A nanobody against a Pseudomonas nucleotide binding domain

The nanobody covers a surface formed by neighbouring helices and the loops and strands beside them, where hydrophobic side chains lie among charged and polar ones. This surface belongs to the target, a CobQ/CobB/MinD/ParA nucleotide binding domain-containing protein from Pseudomonas. All structures and binding outcomes here are predicted, not measured.

Target sequence: MKQVSKSVFNRKSIIIHNDKGGVGKSTVTINLTEAIRRATGLEDYLVVDTDPQETVNDYYDERDELGLDTPEYIARKSAILSYVQKVAHKHSFIMFDTQGADGSSSREIMTFADYMIVPVNTSGIVVNKLESLLDKVALAKANNPNMTVFIVFNMVAKSCKSLLKTYRKGVQEILDNLLAKYETNSVEAKIHICESYISHKPALYDEMVKGRNIFELAEGKSLDPRLEYEALLAEISEIVSLEMEVAA

Starting nanobody: QVQLVESGGGLVQAGGSLRLSCAASGAKFGLNFMTWFRQAPGKEREFVAAVSWSGEYTTYLPSVKGRFTISRDNAKNTVYLQMSSLKPEDTAVYYCGGARSGYDGIANAPDYWGQGTQVTVSS

Computed backbone of the complex, before any changes:
């Protein structure tokens, strides 16, 4: 098991973002947040749901009604910068779930985000839509050059797992072409295409509507998603730790 | 090593104007939000203004909004605080702050502080 450093996530702002709906942003928000808590022991974190659908907020409402261990959470659509400035001193980290269709809240958060997680599904590899998304990521980097970006394949069907290497190459080529326009490359821009991925498991993930996360689902069943989130977290931690060593 | 150096403080009459500067060095990729704080004698340090990397986003202490303007020039690695319509209650030592993380920058919890510059507003 790769180690996860507490310092990588303590006092960090994390945004889960993609303009396109149907890429599993809310599921990633919930389960990655729990992965961080379990691996680091950070407890005073805040989850901010900026999506008008409020899927993440509704999930935590259900947990709270069931008496389950629930972080501080809030639904908020506007004035994110000023709100965060008031409350950040109280939290060990802040996780943001974003609006899938409109980037206005997302643009504000990107000005101070430390990490951006960009979940993409295999249909998100269609050139025009992926290129538009990556261009927005590059523009966000122009407004926050120290932000580290992680592109993560999510909802990966079993039949697509053997194609991931090809998909990563395709995403890298698009990214390289876009970044050349900004006179940089993915290493300098701190934009990473993760090796880790999250499988498409609708039967498992549909049970989350009952206020549970993948770490709480029945032991011995669907272990892959727990291991996949742990691997993603370890990959993020390793990359950021190396960046912190170089910066020091 | 990151160093922040304030300048431009001094004595000014009420109603007057003053421009503070904060020169940053050793932060090759910059500090995300740069922030001004102030501390009057016997009081706790308080947030005054912050500016994002691009300059597009600014926040202000309500009592200075409309009178103070924060800006930055990334080519010079310098942050400015233009103060106008100064009042005796603005008298304080003004500190420039910055953080490595975006979180700490916006949280008013900078890792790096300047030595401060005295602003005195006479009545």
């Amino acid at each position: 098991m790769k180690q996860v450093s507490k310092s990588v996530f303590n006092r960090k702002s994390i945004i889960i973002h993609n303009d396109k709906g149907g890429v599993g942003k809310s599921t990633v928000t919930i389960n990655l947040t729990e992965a961080i808590r379990r691996a680091t022991g950070l407890e005073d974190y805040l989850v901010v749901d900026t999506d008008p659908q409020e899927t993440v907020n509704d999930y935590y409402d259900e947990r709270d009604e069931l008496g389950l261990d629930t972080p501080e959470y809030i639904a908020r659509k506007s004035a994110i910068l000023s709100y965060v400035q008031k409350v950040a001193h109280k939290h060990s980290f802040i996780m943001f779930d974003t609006q899938g269709a409109d980037g206005s809240s997302s643009r504000e958060i990107m000005t101070f985000a430390d990490y951006m997680i960009v979940p993409v599904n295999t249909s998100g590899i269609v050139v025009n839509k992926l290129e538009s998304l990556l261009d927005k990521v590059a523009l966000a980097k122009a407004n926050n050059p120290n932000m580290t970006v992680f592109i993560v394949f999510n909802m990966v069907a079993k039949s697509c797992k053997s194609l991931l290497k090809t998909y990563r190459k395709g995403v890298q080529e698009i990214l390289d072409n876009l970044l050349a326009k900004y006179e940089t490359n993915s290493v300098e821009a701190k934009i990473h295409i993760c090796e880790s991925y999250i499988s498409h498991k609708p039967a498992l993930y549909d049970e989350m509507v009952k206020g549970r996360n993948i770490f709480e689902l029945a032991e011995g069943k669907s272990l892959d998603p727990r291991l996949e989130y742990e691997a993603l977290l370890a990959e993020i931690s390793e990359i950021v730790s190396l960046e912190m060593e170089v910066a020091a | 090593q990151v160093q922040l150096v304030e300048s431009g403080g001094g004595l000014v009459q009420a109603g007057g104007s003053l421009r503070l500067s904060c020169a940053a060095s050793g932060a090759k990729f910059g500090l995300n939000f740069m922030t001004w704080f102030r501390q009057a004698p016997g009081k706790e340090r308080e947030f005054v203004a912050a500016v994002s990397w691009s300059g597009e986003y600014t926040t202000y202490l309500p009592s200075v909004k409309g009178r103070f303007t924060i800006s930055r020039d990334n080519a010079k690695n310098t942050v400015y605080l233009q103060m106008s319509s100064l009042k005796p209650e603005d008298t304080a030592v003004y500190y420039c702050g910055g953080a490595r993380s975006g979180y700490d920058g916006i949280a008013n919890a900078p890792d790096y502080w300047g030595q401060g510059t005295q602003v005195t507003v006479s009545s």

Numbering is sequential along each chain, not by an antibody scheme. Every substitution is in the binder, and the residues it contacts are the target's. Each variant is built on and compared with the template, the best design so far.

The first variant changes alanine 107 to glutamate in CDR3, where the alanine grazes the target's Ala88. The substitution appears to impair predicted binding severely. No reliable complex emerges, perhaps because a long, charged side chain cannot fit so close to the helix.

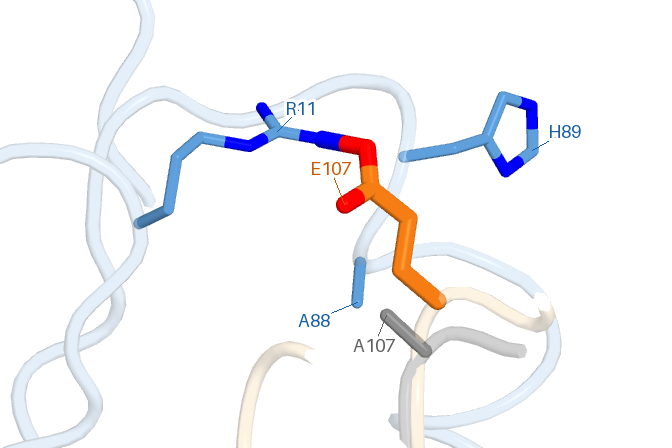
Alanine 107 to glutamate near Arg11, Ala88 and His89, with the old side chain gray, the new one orange and target residues blue. Only one of the repeated predictions is pictured each time, with dashes for its possible hydrogen bonds; some don't hold up in repeat predictions, and the text doesn't count them.

Serine 52 to threonine in CDR2 comes with tyrosine 103 to phenylalanine and alanine 109 to tyrosine in CDR3. Ser52 has no stable contact, and Ala109 brushes the target's Arg11. Tyr103 lies against Arg11, Lys12, Ser13, Ala88, Phe93 and Ile94, hydrogen-bonding to the backbone of Ala88 and His91. Compared with the template, the set produces tighter predicted binding, and it is carried forward. Phe103 loses those bonds but keeps most of the packing and its own backbone bond to Asp114. Tyr109 rests on Arg11 and His89, while Thr52 lightly meets Leu81 and Thr111. Added packing may outweigh the lost bonds, though no single substitution can be credited.

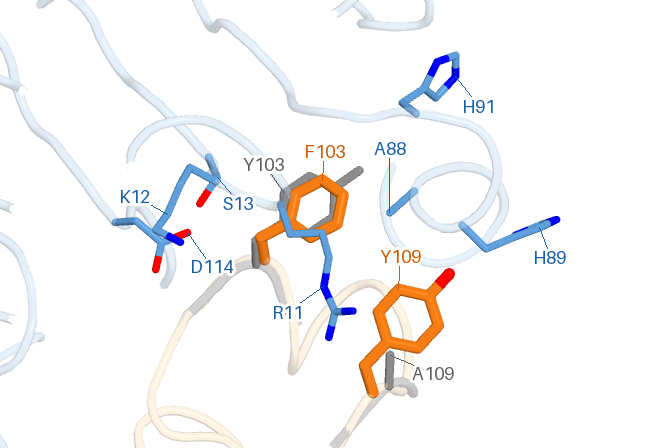
Tyrosine 103 to phenylalanine and alanine 109 to tyrosine, with the target's Arg11, Ala88, His89, His91 and Asp114.

Aspartate 104 to tryptophan replaces the CDR3 residue that forms a salt bridge with the target's Arg11. Next to the template, this variant is predicted to bind much worse. The indole packs on Arg11, and the binder's Tyr109 loses its contact there. Aromatic bulk seems a poor exchange for the complementary charge.

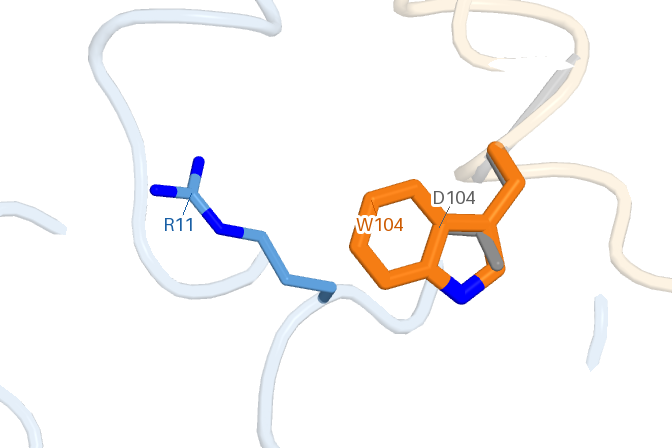
Aspartate 104 to tryptophan beside the target's Arg11.

Glycine 30 to proline alters a CDR1 residue that only skims the target's Asn146. It is a predicted gain for binding and enters the template. Proline packs on Pro145 and Asn146 and makes a backbone hydrogen bond to the latter, probably supplying contact surface that glycine lacks.

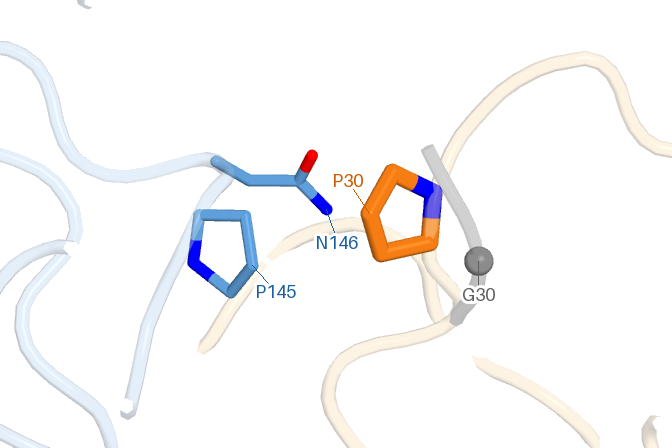
Glycine 30 to proline beside the target's Pro145 and Asn146.

Arginine 100 to leucine is evaluated next, at a CDR3 position whose backbone hydrogen-bonds to the target's Asn146. The result is predicted to bind about as tightly as the template, which stands. The bond survives, as suits a main-chain contact that needs no particular charge.

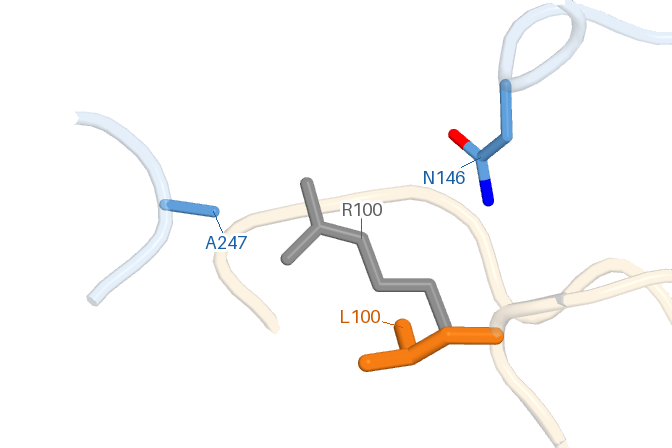
Arginine 100 to leucine, with the target's Asn146 and Ala247.

Tryptophan 53 to phenylalanine shrinks a CDR2 ring lying against the target's Asn143 and Pro145. It appears to have little effect on predicted binding and is not adopted. Phenylalanine reaches the same residues, so the smaller ring seems sufficient.

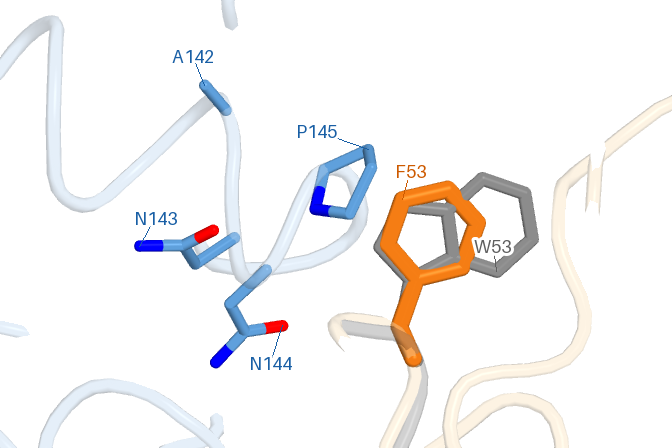
Tryptophan 53 to phenylalanine along the target's Ala142 to Pro145.

Another variant combines threonine 52 to tyrosine, tryptophan 53 to glutamine and tyrosine 109 to histidine. In the template, Thr52 touches the target's Thr111, Trp53 covers Asn143 and Pro145, and Tyr109 meets Arg11 and His89. The combination produces far looser predicted binding, with no dependable placement on the target. Crowding at 52 or lost packing at 53 or 109 could each be responsible.

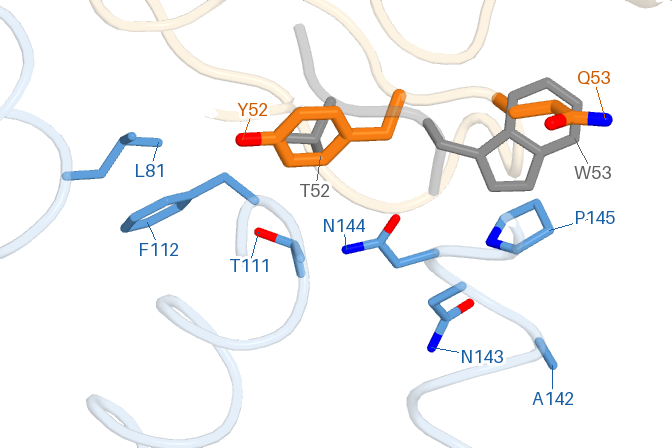
Threonine 52 to tyrosine and tryptophan 53 to glutamine, with the target's Leu81, Thr111, Phe112, Asn143 and Pro145.

Isoleucine 106 to leucine, alanine 107 to glycine and tyrosine 109 to proline all fall in CDR3. Ile106 packs on the target's Val84, Gln85, Ala88 and Phe112, Ala107 on Ala88, and Tyr109 on Arg11 and His89. Beside the template, the variant binds much worse in the model. Leu106 picks up Leu81 and a backbone bond to Gln85 but leaves Ala88 and Phe112. Gly107 makes only glancing contacts, and Pro109 none that last. Together they probably loosen the fit of the loop.

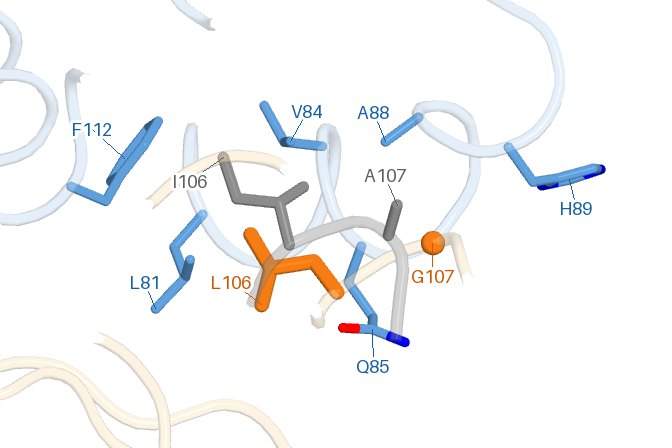
Isoleucine 106 to leucine and alanine 107 to glycine, with the target's Leu81, Val84, Gln85, Ala88, His89 and Phe112.

Glutamate 56 to aspartate shortens the CDR2 side chain that forms a salt bridge with the target's Arg107. The substitution is roughly binding-neutral in prediction and is not kept. Aspartate finds no stable partner, which suggests that this bridge contributes little.

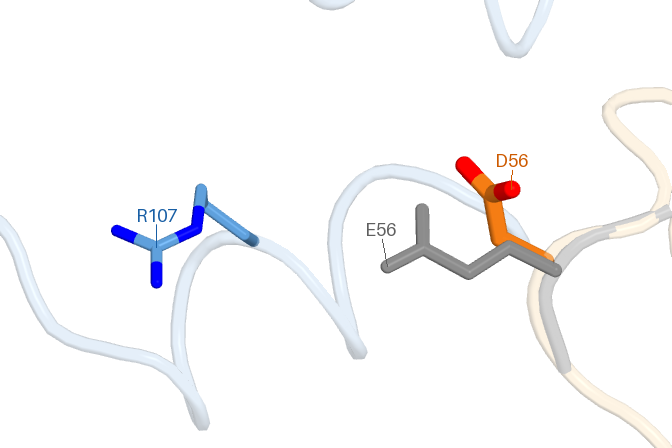
Glutamate 56 to aspartate near the target's Arg107.

The next substitution is phenylalanine 33 to isoleucine in CDR1, where the ring packs on the target's Leu81 and Phe112. The resulting nanobody is a tighter predicted binder and becomes the template. Ile33 itself hardly reaches Phe112, so its own contacts do not explain the gain. Elsewhere, the binder's Ser101 gains a hydrogen bond to Asp114, Phe103 reaches Ser13, and Thr59 moves its bond from Gln85 to Ser82. A smaller hydrophobic residue may let its neighbours settle.

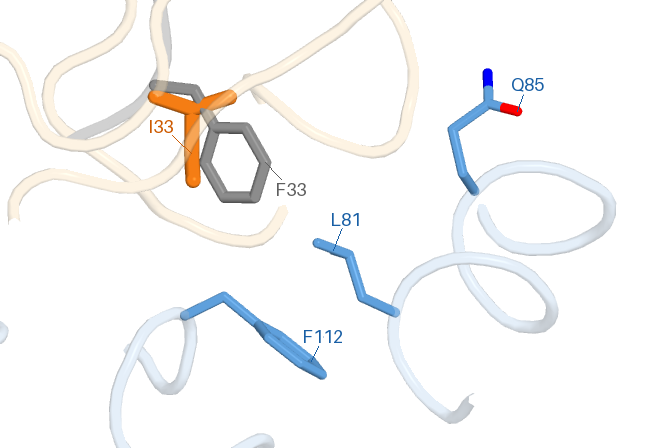
Phenylalanine 33 to isoleucine, with the target's Leu81, Gln85 and Phe112.

Asparagine 108 to tyrosine replaces a CDR3 amide that hydrogen-bonds to the target's Gln85. It appears to impair predicted binding greatly. The ring packs on Gln85 without that bond, the binder's framework Phe47 loses contact with Gln85, and Thr59 switches back from Ser82. The bulk probably disturbs a closely fitted polar site.

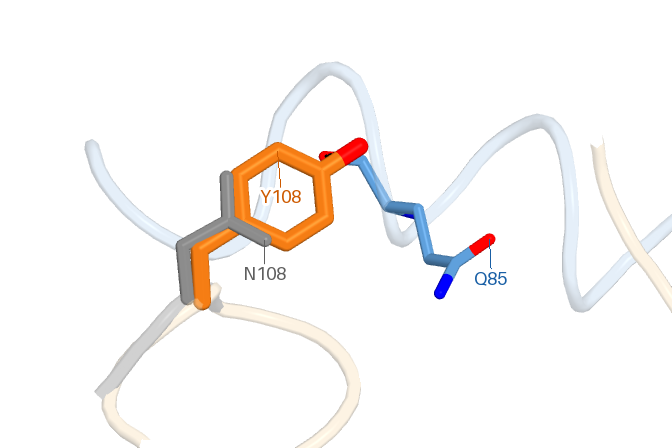
Asparagine 108 to tyrosine beside the target's Gln85.

Isoleucine 33 to glutamate puts a charge where the template lightly touches the target's Phe112. This produces far looser predicted binding than the template. No credible complex forms, plausibly because a carboxylate is costly to bury in hydrophobic surroundings.

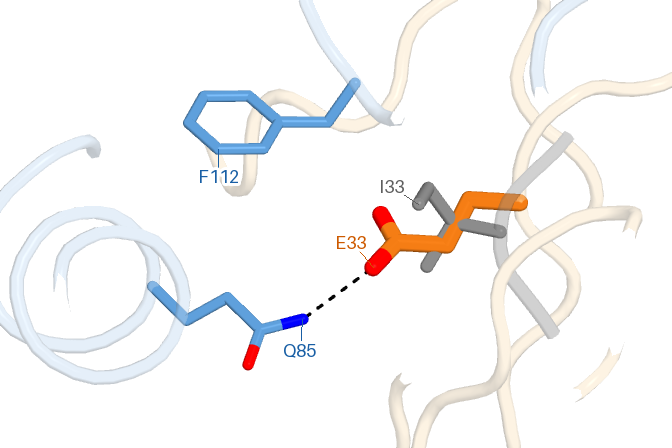
Isoleucine 33 to glutamate, with the target's Gln85 and Phe112.

Threonine 59 to serine in CDR2 accompanies isoleucine 106 to phenylalanine and tyrosine 109 to phenylalanine. Thr59 packs on the target's Leu81, Ser82 and Gln85 and bonds to Ser82. Ile106 contacts Leu81, Val84, Gln85 and Phe112, and Tyr109 lies on Arg11. Relative to the template, the variant is expected to bind much worse. Ser59 only brushes Gln85, Phe106 loses Val84, and Phe109 scarcely meets Arg11. Packing thins at each site, so the cause may be shared.

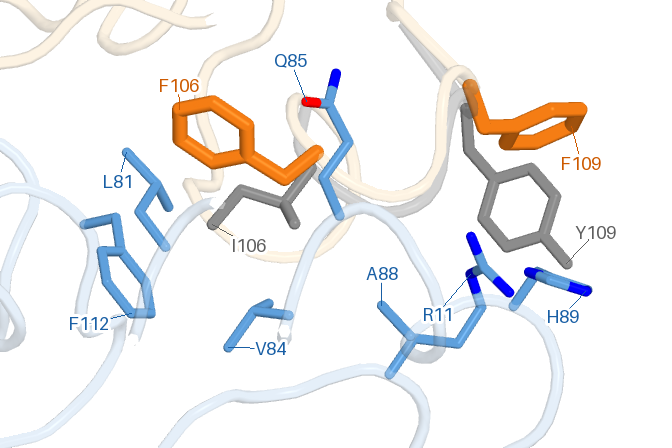
Isoleucine 106 to phenylalanine and tyrosine 109 to phenylalanine, with the target's Arg11, Leu81, Val84, Gln85 and Phe112.

Asparagine 32 to glutamine, tyrosine 57 to arginine and glycine 102 to isoleucine span the three CDRs. Asn32 hydrogen-bonds to the target's Asn144, Tyr57 bonds to Arg107 and packs on Glu108 and Thr111, and the Gly102 backbone bonds to Asp114. The set is a large predicted loss for binding. Without a trustworthy complex, repulsion from Arg107, crowding at 102 and an overlong amide at 32 remain only possible causes.

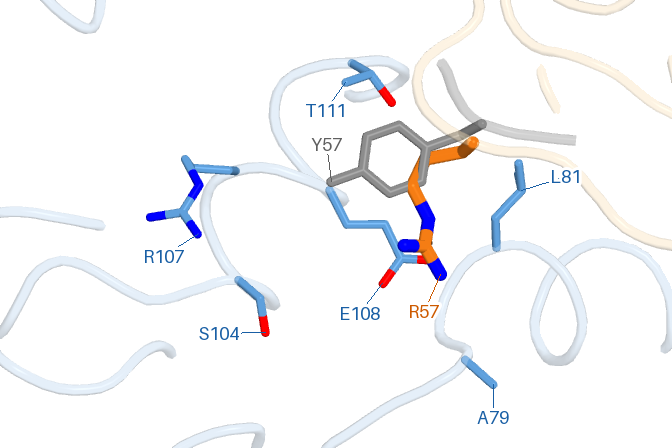
Tyrosine 57 to arginine, with the target's Leu81, Arg107, Glu108 and Thr111.

Isoleucine 33 to threonine, glutamate 56 to tyrosine and glycine 102 to serine are evaluated together. The original residues respectively graze the target's Phe112, pair with Arg107 and bond through the backbone to Asp114. The result is a far looser predicted binder than the template. Thr33 still grazes Phe112, Tyr56 has no lasting contact, and Ser102 keeps the backbone bond while adding contact with Phe112. Since the Arg107 bridge seemed dispensable earlier, polarity at 33 or strain at 102 may matter more, but the contacts do not settle this.

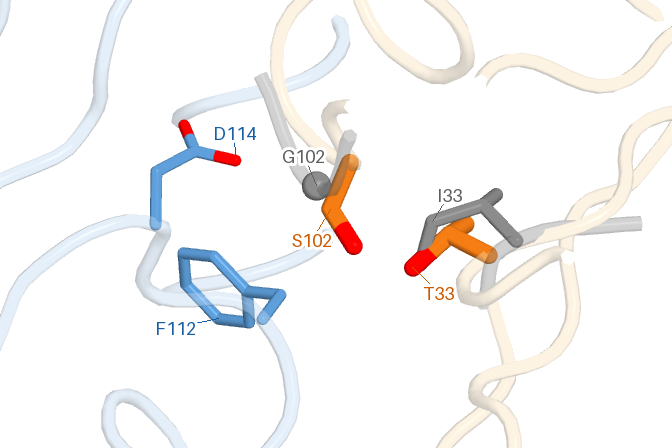
Glycine 102 to serine and isoleucine 33 to threonine, with the target's Phe112 and Asp114.

Proline 30 to threonine replaces the ring that packs on the target's Pro145 and Asn146. It appears to leave predicted binding about the same, and proline stays. Threonine preserves both the packing and the backbone bond to Asn146, suggesting that a compact side chain matters more than proline's rigidity.

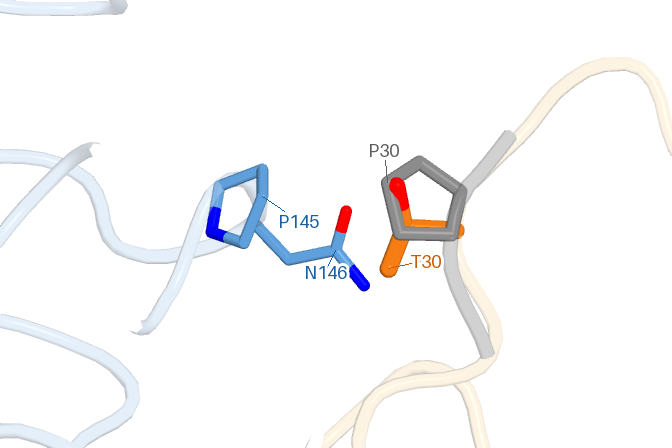
Proline 30 to threonine beside the target's Pro145 and Asn146.

The best design carries glycine 30 to proline, phenylalanine 33 to isoleucine, serine 52 to threonine, tyrosine 103 to phenylalanine and alanine 109 to tyrosine. It is predicted to bind far better than the starting nanobody, with a confidently modelled interface.

Final nanobody: QVQLVESGGGLVQAGGSLRLSCAASGAKFPLNIMTWFRQAPGKEREFVAAVTWSGEYTTYLPSVKGRFTISRDNAKNTVYLQMSSLKPEDTAVYYCGGARSGFDGIANYPDYWGQGTQVTVSS

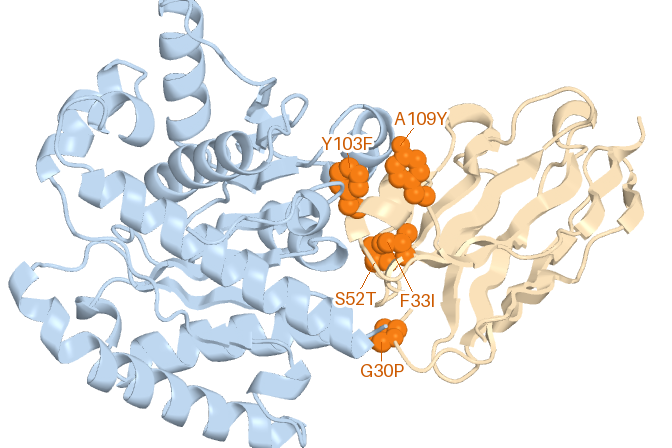
The final complex, with the target pale blue, the binder pale orange and side chains that differ from the start as orange spheres.

The predictions favor a binder centred on CDR3, with an aromatic ring at 103 against the target's Arg11, Ala88, Phe93 and Ile94, an acid at 104 for Arg11, and backbone bonds to Asp114. Along the target helix bearing Gln85, they favor a small residue at 107 and a hydrogen-bonding amide at 108. The binder's Asn32, Thr52, Tyr57, Thr59, Gly102, Ile106 and Tyr109 also appear worth keeping, although they are varied only in combinations.

The target's loop from Asn143 to Asn146 is suited by proline or threonine at binder position 30 and either tested aromatic ring at 53. Position 33 does best with a moderately sized hydrophobic residue, while 100 tolerates leucine and 56 aspartate. The substitutions the predictions most clearly disfavor are a negative charge at 33 or 107 and a bulky ring in place of the polar side chain at 104 or 108.